Mutations in a minibinder against the Vellamovirus head completion nuclease

Target, the head completion nuclease of Vellamovirus (possibly a single domain of it): MYFCDMNTSIVEWGSEEVIIPYRCPTDGRVHRYYPDFYIKVVSKSGMVSKYLIEVKPKKQTQAPNEKPKRKTASWRREVLTYAKNRAKWSAAEDFCEDRQMKFLILTEEHLGV

Starting binder: MSEDEEESSEERELREFLAMLRLMIAAAFESNALEEADDEEDLIEMIREAVKEFRRFIRRERD

Modelled complex:
């Protein structure tokens, strides 16, 4: 008689259920950031791990050219978008560190596409 | 004429693909596909493998 306890874990997860305040650099006000996923997993040893996950194009995780030959309108929008994202992700990293969680940003490259 | 579209065709396809990725990741979480990730590298790799399996399965219908 086999006891069925192998490879079973208790998974708790949610979509956009965690709310992280951050200061938006464009207006100086506190805004709310909702990471794509929260997940709680149990390892084989019984250890609980908690993750916040954001899915983003790799281009948006990279800083724009800090010294462009021309400061076009498109470049300025990239700078503002990146600054906003960095503020969100910095707040998410702090949130996770305070709660023994891990913040992951997944891009198409991480996922092999 | 109201042309508010600056997104290229490639950018639109990527955005739509990432939306599909989110759905596939949610499906993996709902199932047992990712039950035992021992660290973040395991979790990322298991999500990556789930995405690969889905794409491979879709493509195999052509053979």
């Amino acid at each position: 008689m086999y006891f069925c306890d192998m490879n079973t874990s208790i998974v708790e997860w949610g979509s956009e259920e965690v709310i992280i305040p951050y200061r938006c650099p464009t207006d100086g006000r506190v805004h709310r950031y909702y990471p794509d996923f929260y997940i709680k997993v149990v390892s084989k040893s019984g250890m609980v791990s908690k993750y916040l996950i954001e899915v983003k194009p790799k281009k948006q995780t990279q800083a724009p050219n800090e010294k462009p030959k021309r400061k076009t309108a498109s470049w300025r929008r990239e700078v503002l978008t990146y600054a906003k994202n960095r503020a969100k992700w910095s707040a998410a990293e702090d949130f996770c560190e305070d709660r023994q969680m891990k913040f992951l940003i997944l891009t198409e490259e991480h996922l092999g596409v | 004429m109201s042309e508010d579209e600056e997104e290229s065709s490639e950018e639109r396809e990527l955005r739509e693909f990432l939306a599909m990725l989110r759905l596939m990741i949610a499906a993996a979480f709902e199932s047992n596909a990712l039950e035992e990730a021992d660290d973040e590298e395991d979790l990322i790799e298991m999500i990556r493998e789930a995405v690969k399996e889905f794409r491979r399965f879709i493509r195999r219908e052509r053979d």

All structures and binding outcomes described here are computational predictions, and none comes from an experiment.

Design 1. One would expect the E10S/D38E variant to bind the target more tightly than the starting binder. Binder position 10, in helix 1, makes no lasting contact with either side chain. In the binder's loop, D38 only grazes target S43 and K44, whereas glutamate, one methylene longer, hydrogen-bonds to the K44 backbone. Binder E30 also gains a hydrogen bond to target W13. The added reach is a plausible cause, although neither mutation is tested alone. Both are carried forward as the running best.

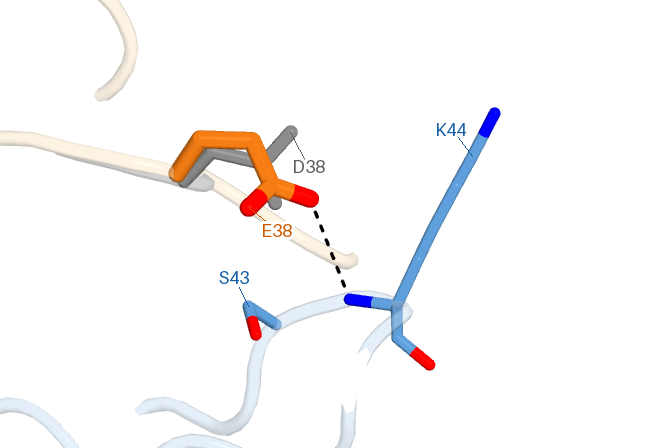
D38E beside target S43 and K44, with the old side chain in gray, the new one in orange and target residues in blue. Only one of the repeated predictions is pictured each time, with dashes for its possible hydrogen bonds; the text goes by what most predictions agree on, which may be fewer bonds.

Design 2. Predicted affinity after L34H and I47V stands far below that of the running best. Binder L34, in the loop, rests against target I10, and binder I47, in helix 2, lies at the edge of contact with target I53, L106 and L111. The variant cannot be placed reliably on the target. A more polar residue at 34 and a shorter one at 47 could each weaken hydrophobic contact, and both are discarded.

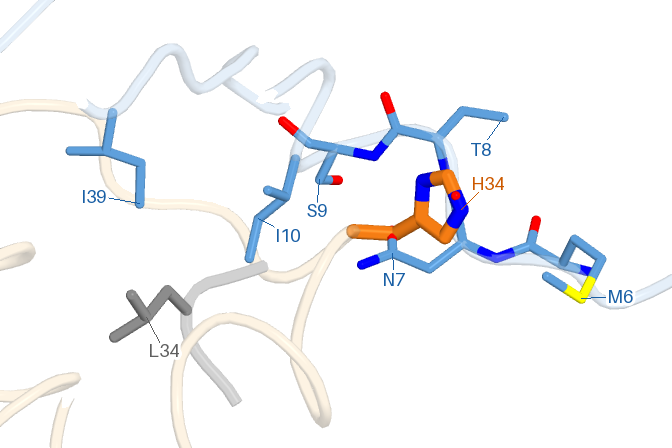
L34H laid onto the earlier pose, near target residues M6 to I10 and I39.

Design 3. Taken on its own, L18M appears to favor binding in the predictions. Binder L18, in helix 1, contacts target K56 and P57. Methionine keeps both and adds target V55, which binder I25 now touches as well. The longer, unbranched side chain probably adapts better to this stretch of the target. L18M joins the running best.

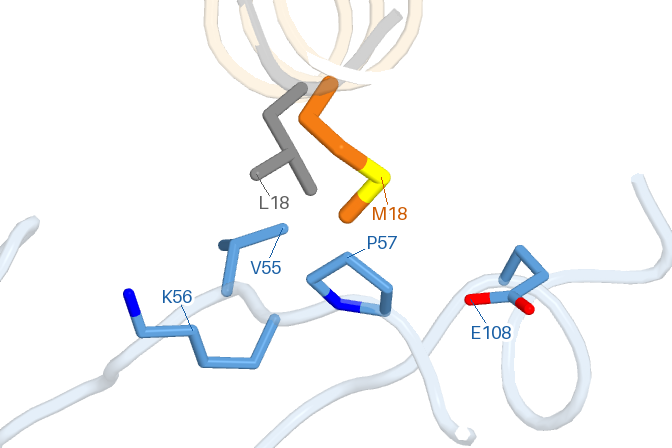
L18M with target V55, K56, P57 and E108.

Design 4. One would expect the I25F variant to bind much more weakly than the running best. Binder I25, in helix 1, nestles among target F37, V55 and L111, and with phenylalanine there no dependable complex emerges. Since both residues are hydrophobic, the likely difficulty is fitting a large, rigid ring into the space isoleucine fills. I25 is retained.

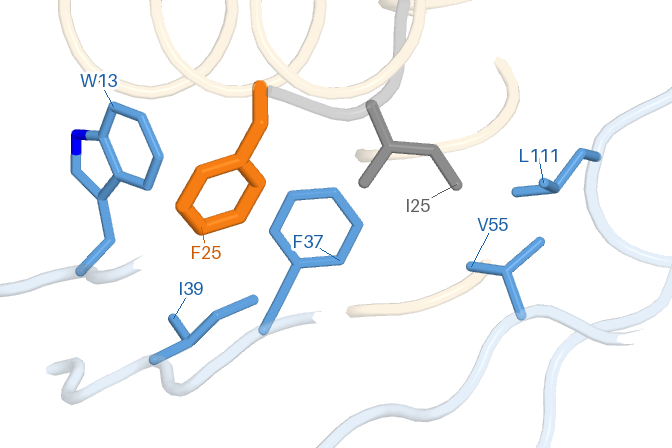
I25F with target W13, F37, I39, V55 and L111.

Design 5. Computed affinity after F29L stands below that of the running best. Binder F29, late in helix 1, lies against target W13, F37 and I39. Leucine reaches the same three, but binder L21 and I25 lose target V55, and binder E30 loses target W13. The phenyl ring may fill this partly aromatic patch more fully and so help seat the rest of the helix. F29 is retained.

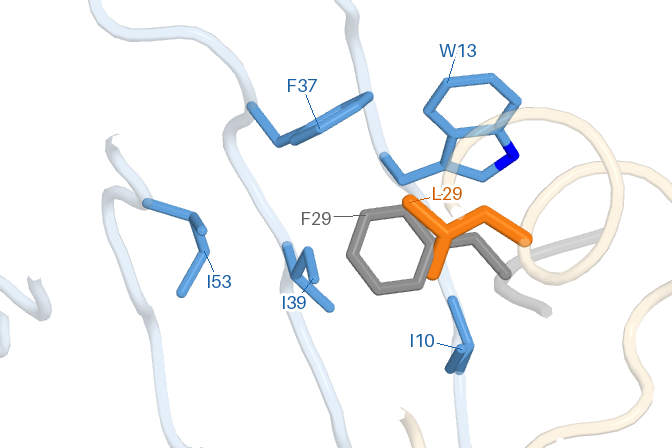
F29L with target I10, W13, F37, I39 and I53.

Design 6. Taken together, F29L and E38L are predicted to disfavor binding strongly. The binder shifts, and its L29 meets target V11 instead of W13, F37 and I39. Binder E38 only skirts target S43 to S45 in the running best, while L38 forms backbone hydrogen bonds with target S49 and Y51. Other contacts appear, but binder L14 loses target P57, and binder F17 loses target E108 and V113. The penalty exceeds that of F29L alone, suggesting that E38L adds to it in this background. Neither is kept.

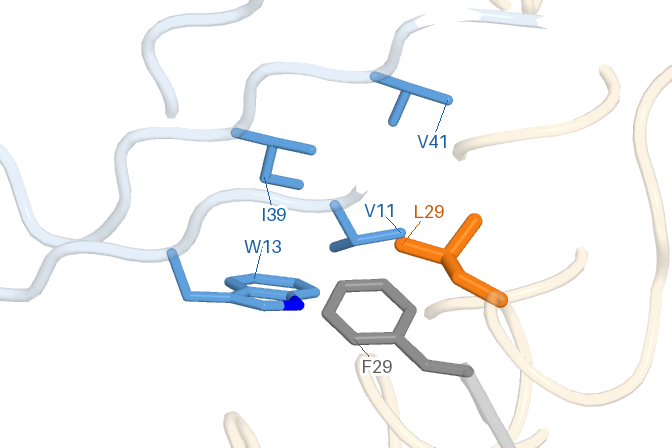
F29L with the old binder laid onto the new pose, near target V11, W13, I39 and V41.

Design 7. One would expect the L43R/I47K variant, compared with the running best, to bind far more weakly. In helix 2, binder L43 sits against target Y51 and binder I47 against target L111. The variant has no well-defined binding mode. Two positive charges on this hydrophobic face would presumably be costly to bury, though the share of each is unknown. Both are discarded.

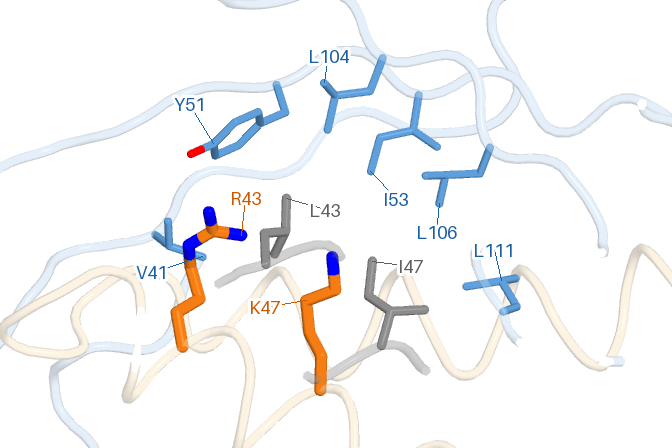
L43R and I47K laid onto the earlier pose, near target V41, Y51, I53, L104, L106 and L111.

Design 8. Modelled affinity after I47L stands about level with that of the running best. Binder I47 contacts target L111, whereas leucine only brushes L106 and L111, and the neighboring binder R48 picks up target G112. The isomer preserves size and hydrophobicity, which may be why it is tolerated. The running best keeps I47.

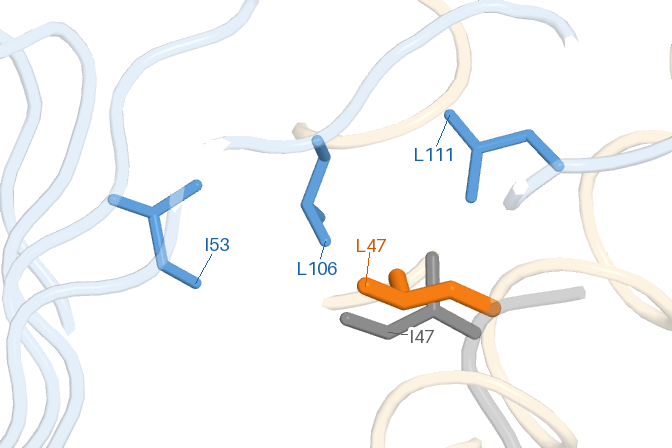
I47L with target I53, L106 and L111.

Design 9. Taken as a pair, L34E and E40K appear highly unfavorable to predicted binding. Binder L34 contacts target I10. Binder E40, early in helix 2, forms a salt bridge with target K102, touches target L104 and hydrogen-bonds through its backbone to target Y51. No credible arrangement is found for the variant. Lysine would face a like charge and glutamate a hydrophobic partner, so either could be responsible. Neither is kept.

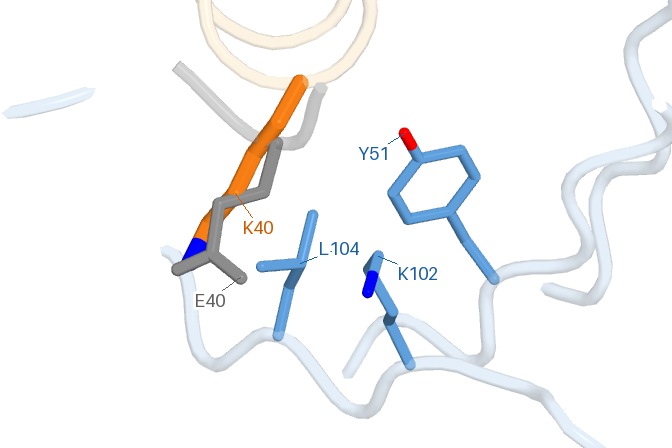
E40K with target Y51, K102 and L104.

Design 10. One would expect the M18E/E35S variant to bind about as tightly as the running best. Binder E18 keeps target K56 and P57 and forms a salt bridge with K56, but it loses V55 and approaches the like charge of target D36. Binder loop position 35 stays peripheral, trading a faint contact with target S9 for faint ones with V11 and V42. Elsewhere, binder L14 gains target Q60, while binder R22 loses its hydrogen bond to target V55, among other exchanges. Gains and losses seem to cancel, and the running best is unchanged.

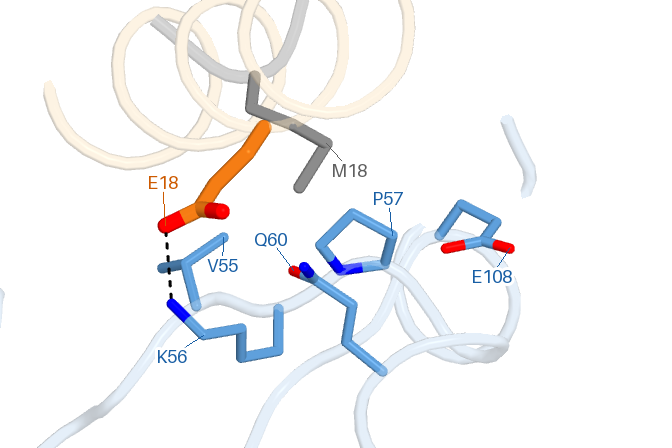
M18E with target V55, K56, P57, Q60 and E108.

Design 11. Predicted affinity after I44S stands far below that of the running best. Binder I44, in helix 2, leans on target L106, and the serine variant finds no trustworthy placement. A small, polar side chain probably leaves this leucine uncovered, removing an anchor for the helix. I44 is retained.

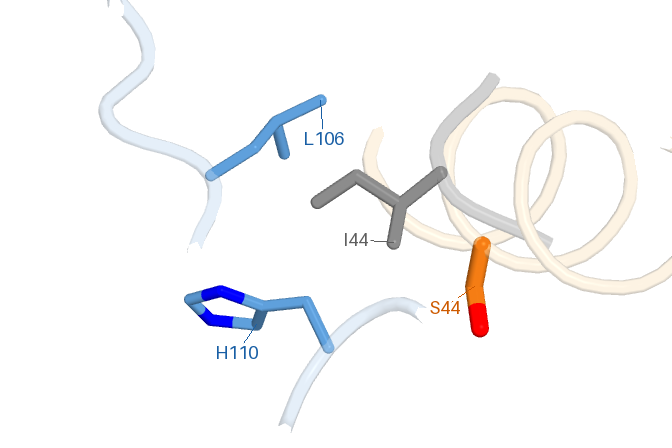
I44S laid onto the earlier pose, near target L106 and H110.

Design 12. In combination, F29V and E40Q are computed to disfavor binding strongly. Binder V29 still reaches target W13 and I39 but misses F37, and binder A26 loses W13. Binder Q40 keeps the backbone hydrogen bond to target Y51 and the contact with L104, but, being neutral, forfeits the salt bridge with K102. Both the smaller side chain and the lost charge may contribute, and neither mutation is kept.

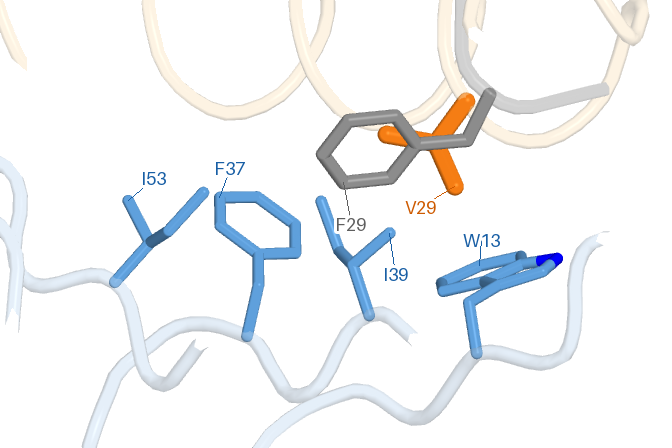
F29V with target W13, F37, I39 and I53.

Design 13. One would expect the F29L/D39F variant to bind much more weakly than the running best. Binder F29 again gives up its ring beside target W13, F37 and I39, and binder D39, a loop residue scarcely in reach of target Y51, becomes bulky and hydrophobic. The binder's position is left unresolved. Since F29L alone is milder, D39F probably compounds the loss, for reasons its slight contact does not reveal. Both are discarded.

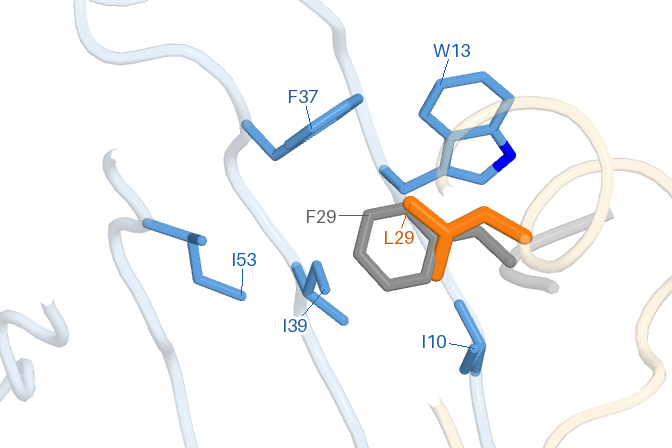
F29L with target I10, W13, F37, I39 and I53.

Design 14. Computed affinity after E35M and L43Y stands far below that of the running best. Binder E35 hardly meets target S9, whereas binder L43 lies directly against target Y51. No convincing complex forms. Crowding by the larger tyrosine is one possible explanation, but an effect of methionine on the loop cannot be excluded. Neither is kept.

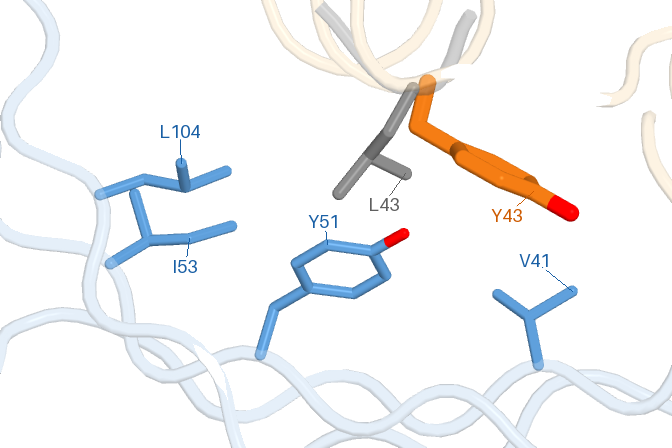
L43Y with target V41, Y51, I53 and L104.

Design 15. Taken on its own, R22I is predicted to disfavor binding strongly. Binder R22, in helix 1, lies along target D36 and V55, forming a salt bridge with the former and a hydrogen bond to the backbone of the latter. Isoleucine's side chain can do neither, and the variant cannot be positioned with any certainty. These polar interactions evidently outweigh the arginine's closeness to the positive target K56. R22 is retained.

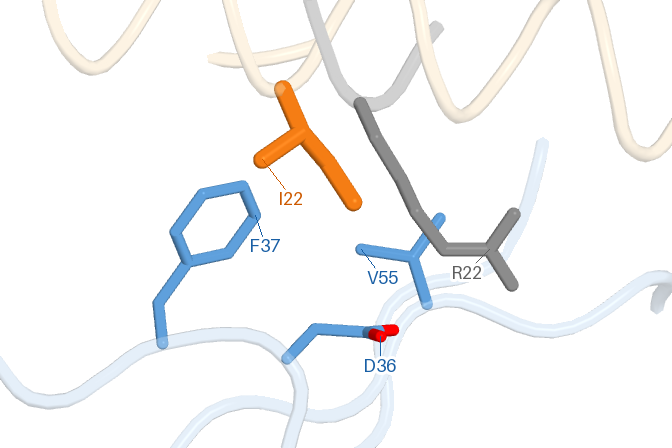
R22I laid onto the earlier pose, near target D36, F37 and V55.

Design 16. One would expect the L14F/I47V variant, compared with the running best, to bind far more weakly. Binder F14, in helix 1, still touches target P57, and binder V47 still touches target L111. Only the contact between binder F17 and target E108 disappears, so the contacts do not explain a drop this large. I47V also occurs in design 2, but is isolated in neither. Both mutations are discarded.

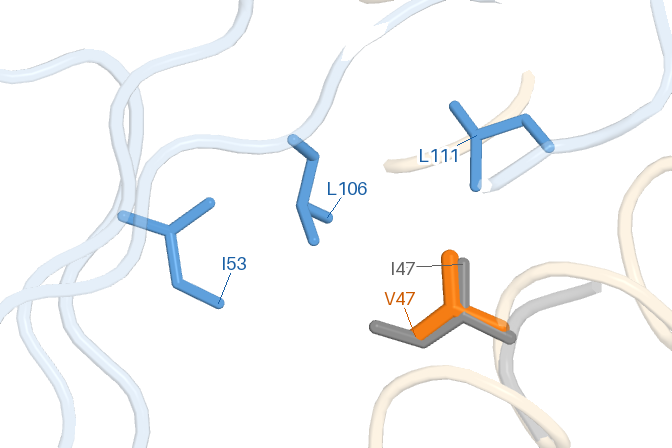
I47V with target I53, L106 and L111.

Design 17. Modelled affinity after R48I stands far below that of the running best. Binder R48, in helix 2, rests against target L111, and the isoleucine variant yields no reliable binding geometry. Arginine may suit the site because its long, flexible stem can cover the leucine while its charge stays in water, which a short, branched side chain cannot imitate. R48 is retained.

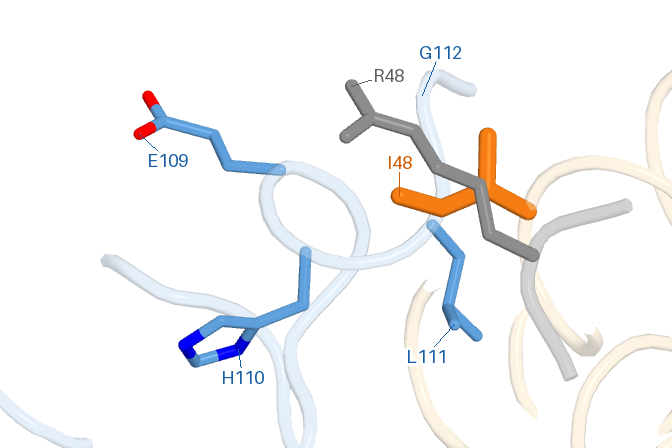
R48I laid onto the earlier pose, near target E109, H110, L111 and G112.

Design 18. Taken together, L34V and K52Q appear to favor binding in the predictions. Binder position 34 stays hydrophobic but changes partner from target I10 to V11. In helix 2, binder K52 has no persistent contact, whereas glutamine hydrogen-bonds to the backbone of target L111 and G112. Binder F29 gains target I53, while binder L21 loses target V55. The new hydrogen bonds and the repacked loop may both help, and their effects cannot be separated. Both mutations are carried forward.

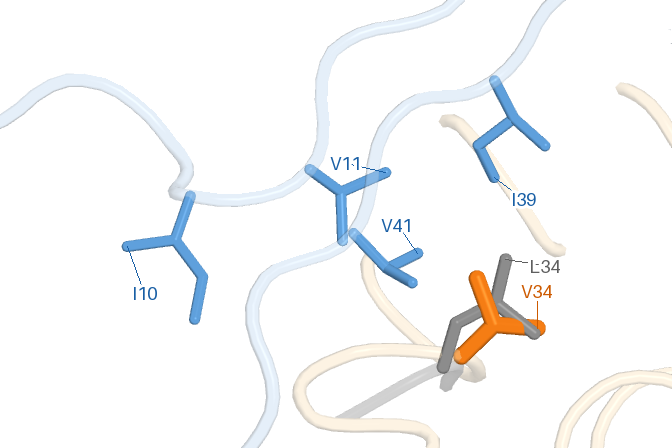
L34V with target I10, V11, I39 and V41.

The best design overall is design 18, which carries E10S, L18M, L34V, D38E and K52Q and is predicted to bind far more tightly than the starting binder.

Final binder: MSEDEEESSSERELREFMAMLRLMIAAAFESNAVEEAEDEEDLIEMIREAVQEFRRFIRRERD

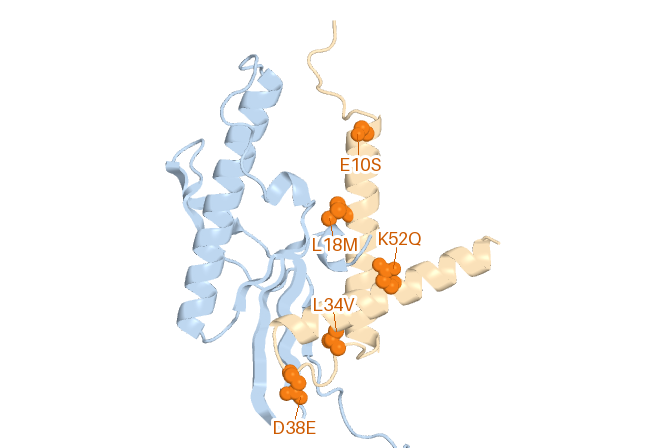
The final complex, with the target in pale blue, the binder in pale orange and side chains that differ from the start as orange spheres.

The predictions favor a binder that covers the target's hydrophobic surface with side chains of closely matched size. On binder helix 1, this means phenylalanine at 29 against target W13, F37, I39 and I53, isoleucine at 25 against target F37, V55 and L111, and methionine rather than leucine at 18. On helix 2, it means isoleucine at 44 against target L106, isoleucine or leucine at 47 near target L111, and probably leucine at 43 against target Y51. Arginine is favored at binder position 22, for target D36 and the V55 backbone, and at 48, over target L111.

On the evidence of paired mutations only, the predictions also favor an acid at binder position 40 near target K102, a small hydrophobic residue at 34, and glutamate at 38 and glutamine at 52 to reach the target backbone. They argue against shrinking binder residue 29, placing a ring at 25 or serine at 44, replacing R22 or R48 with isoleucine, and putting positive charges at both 43 and 47.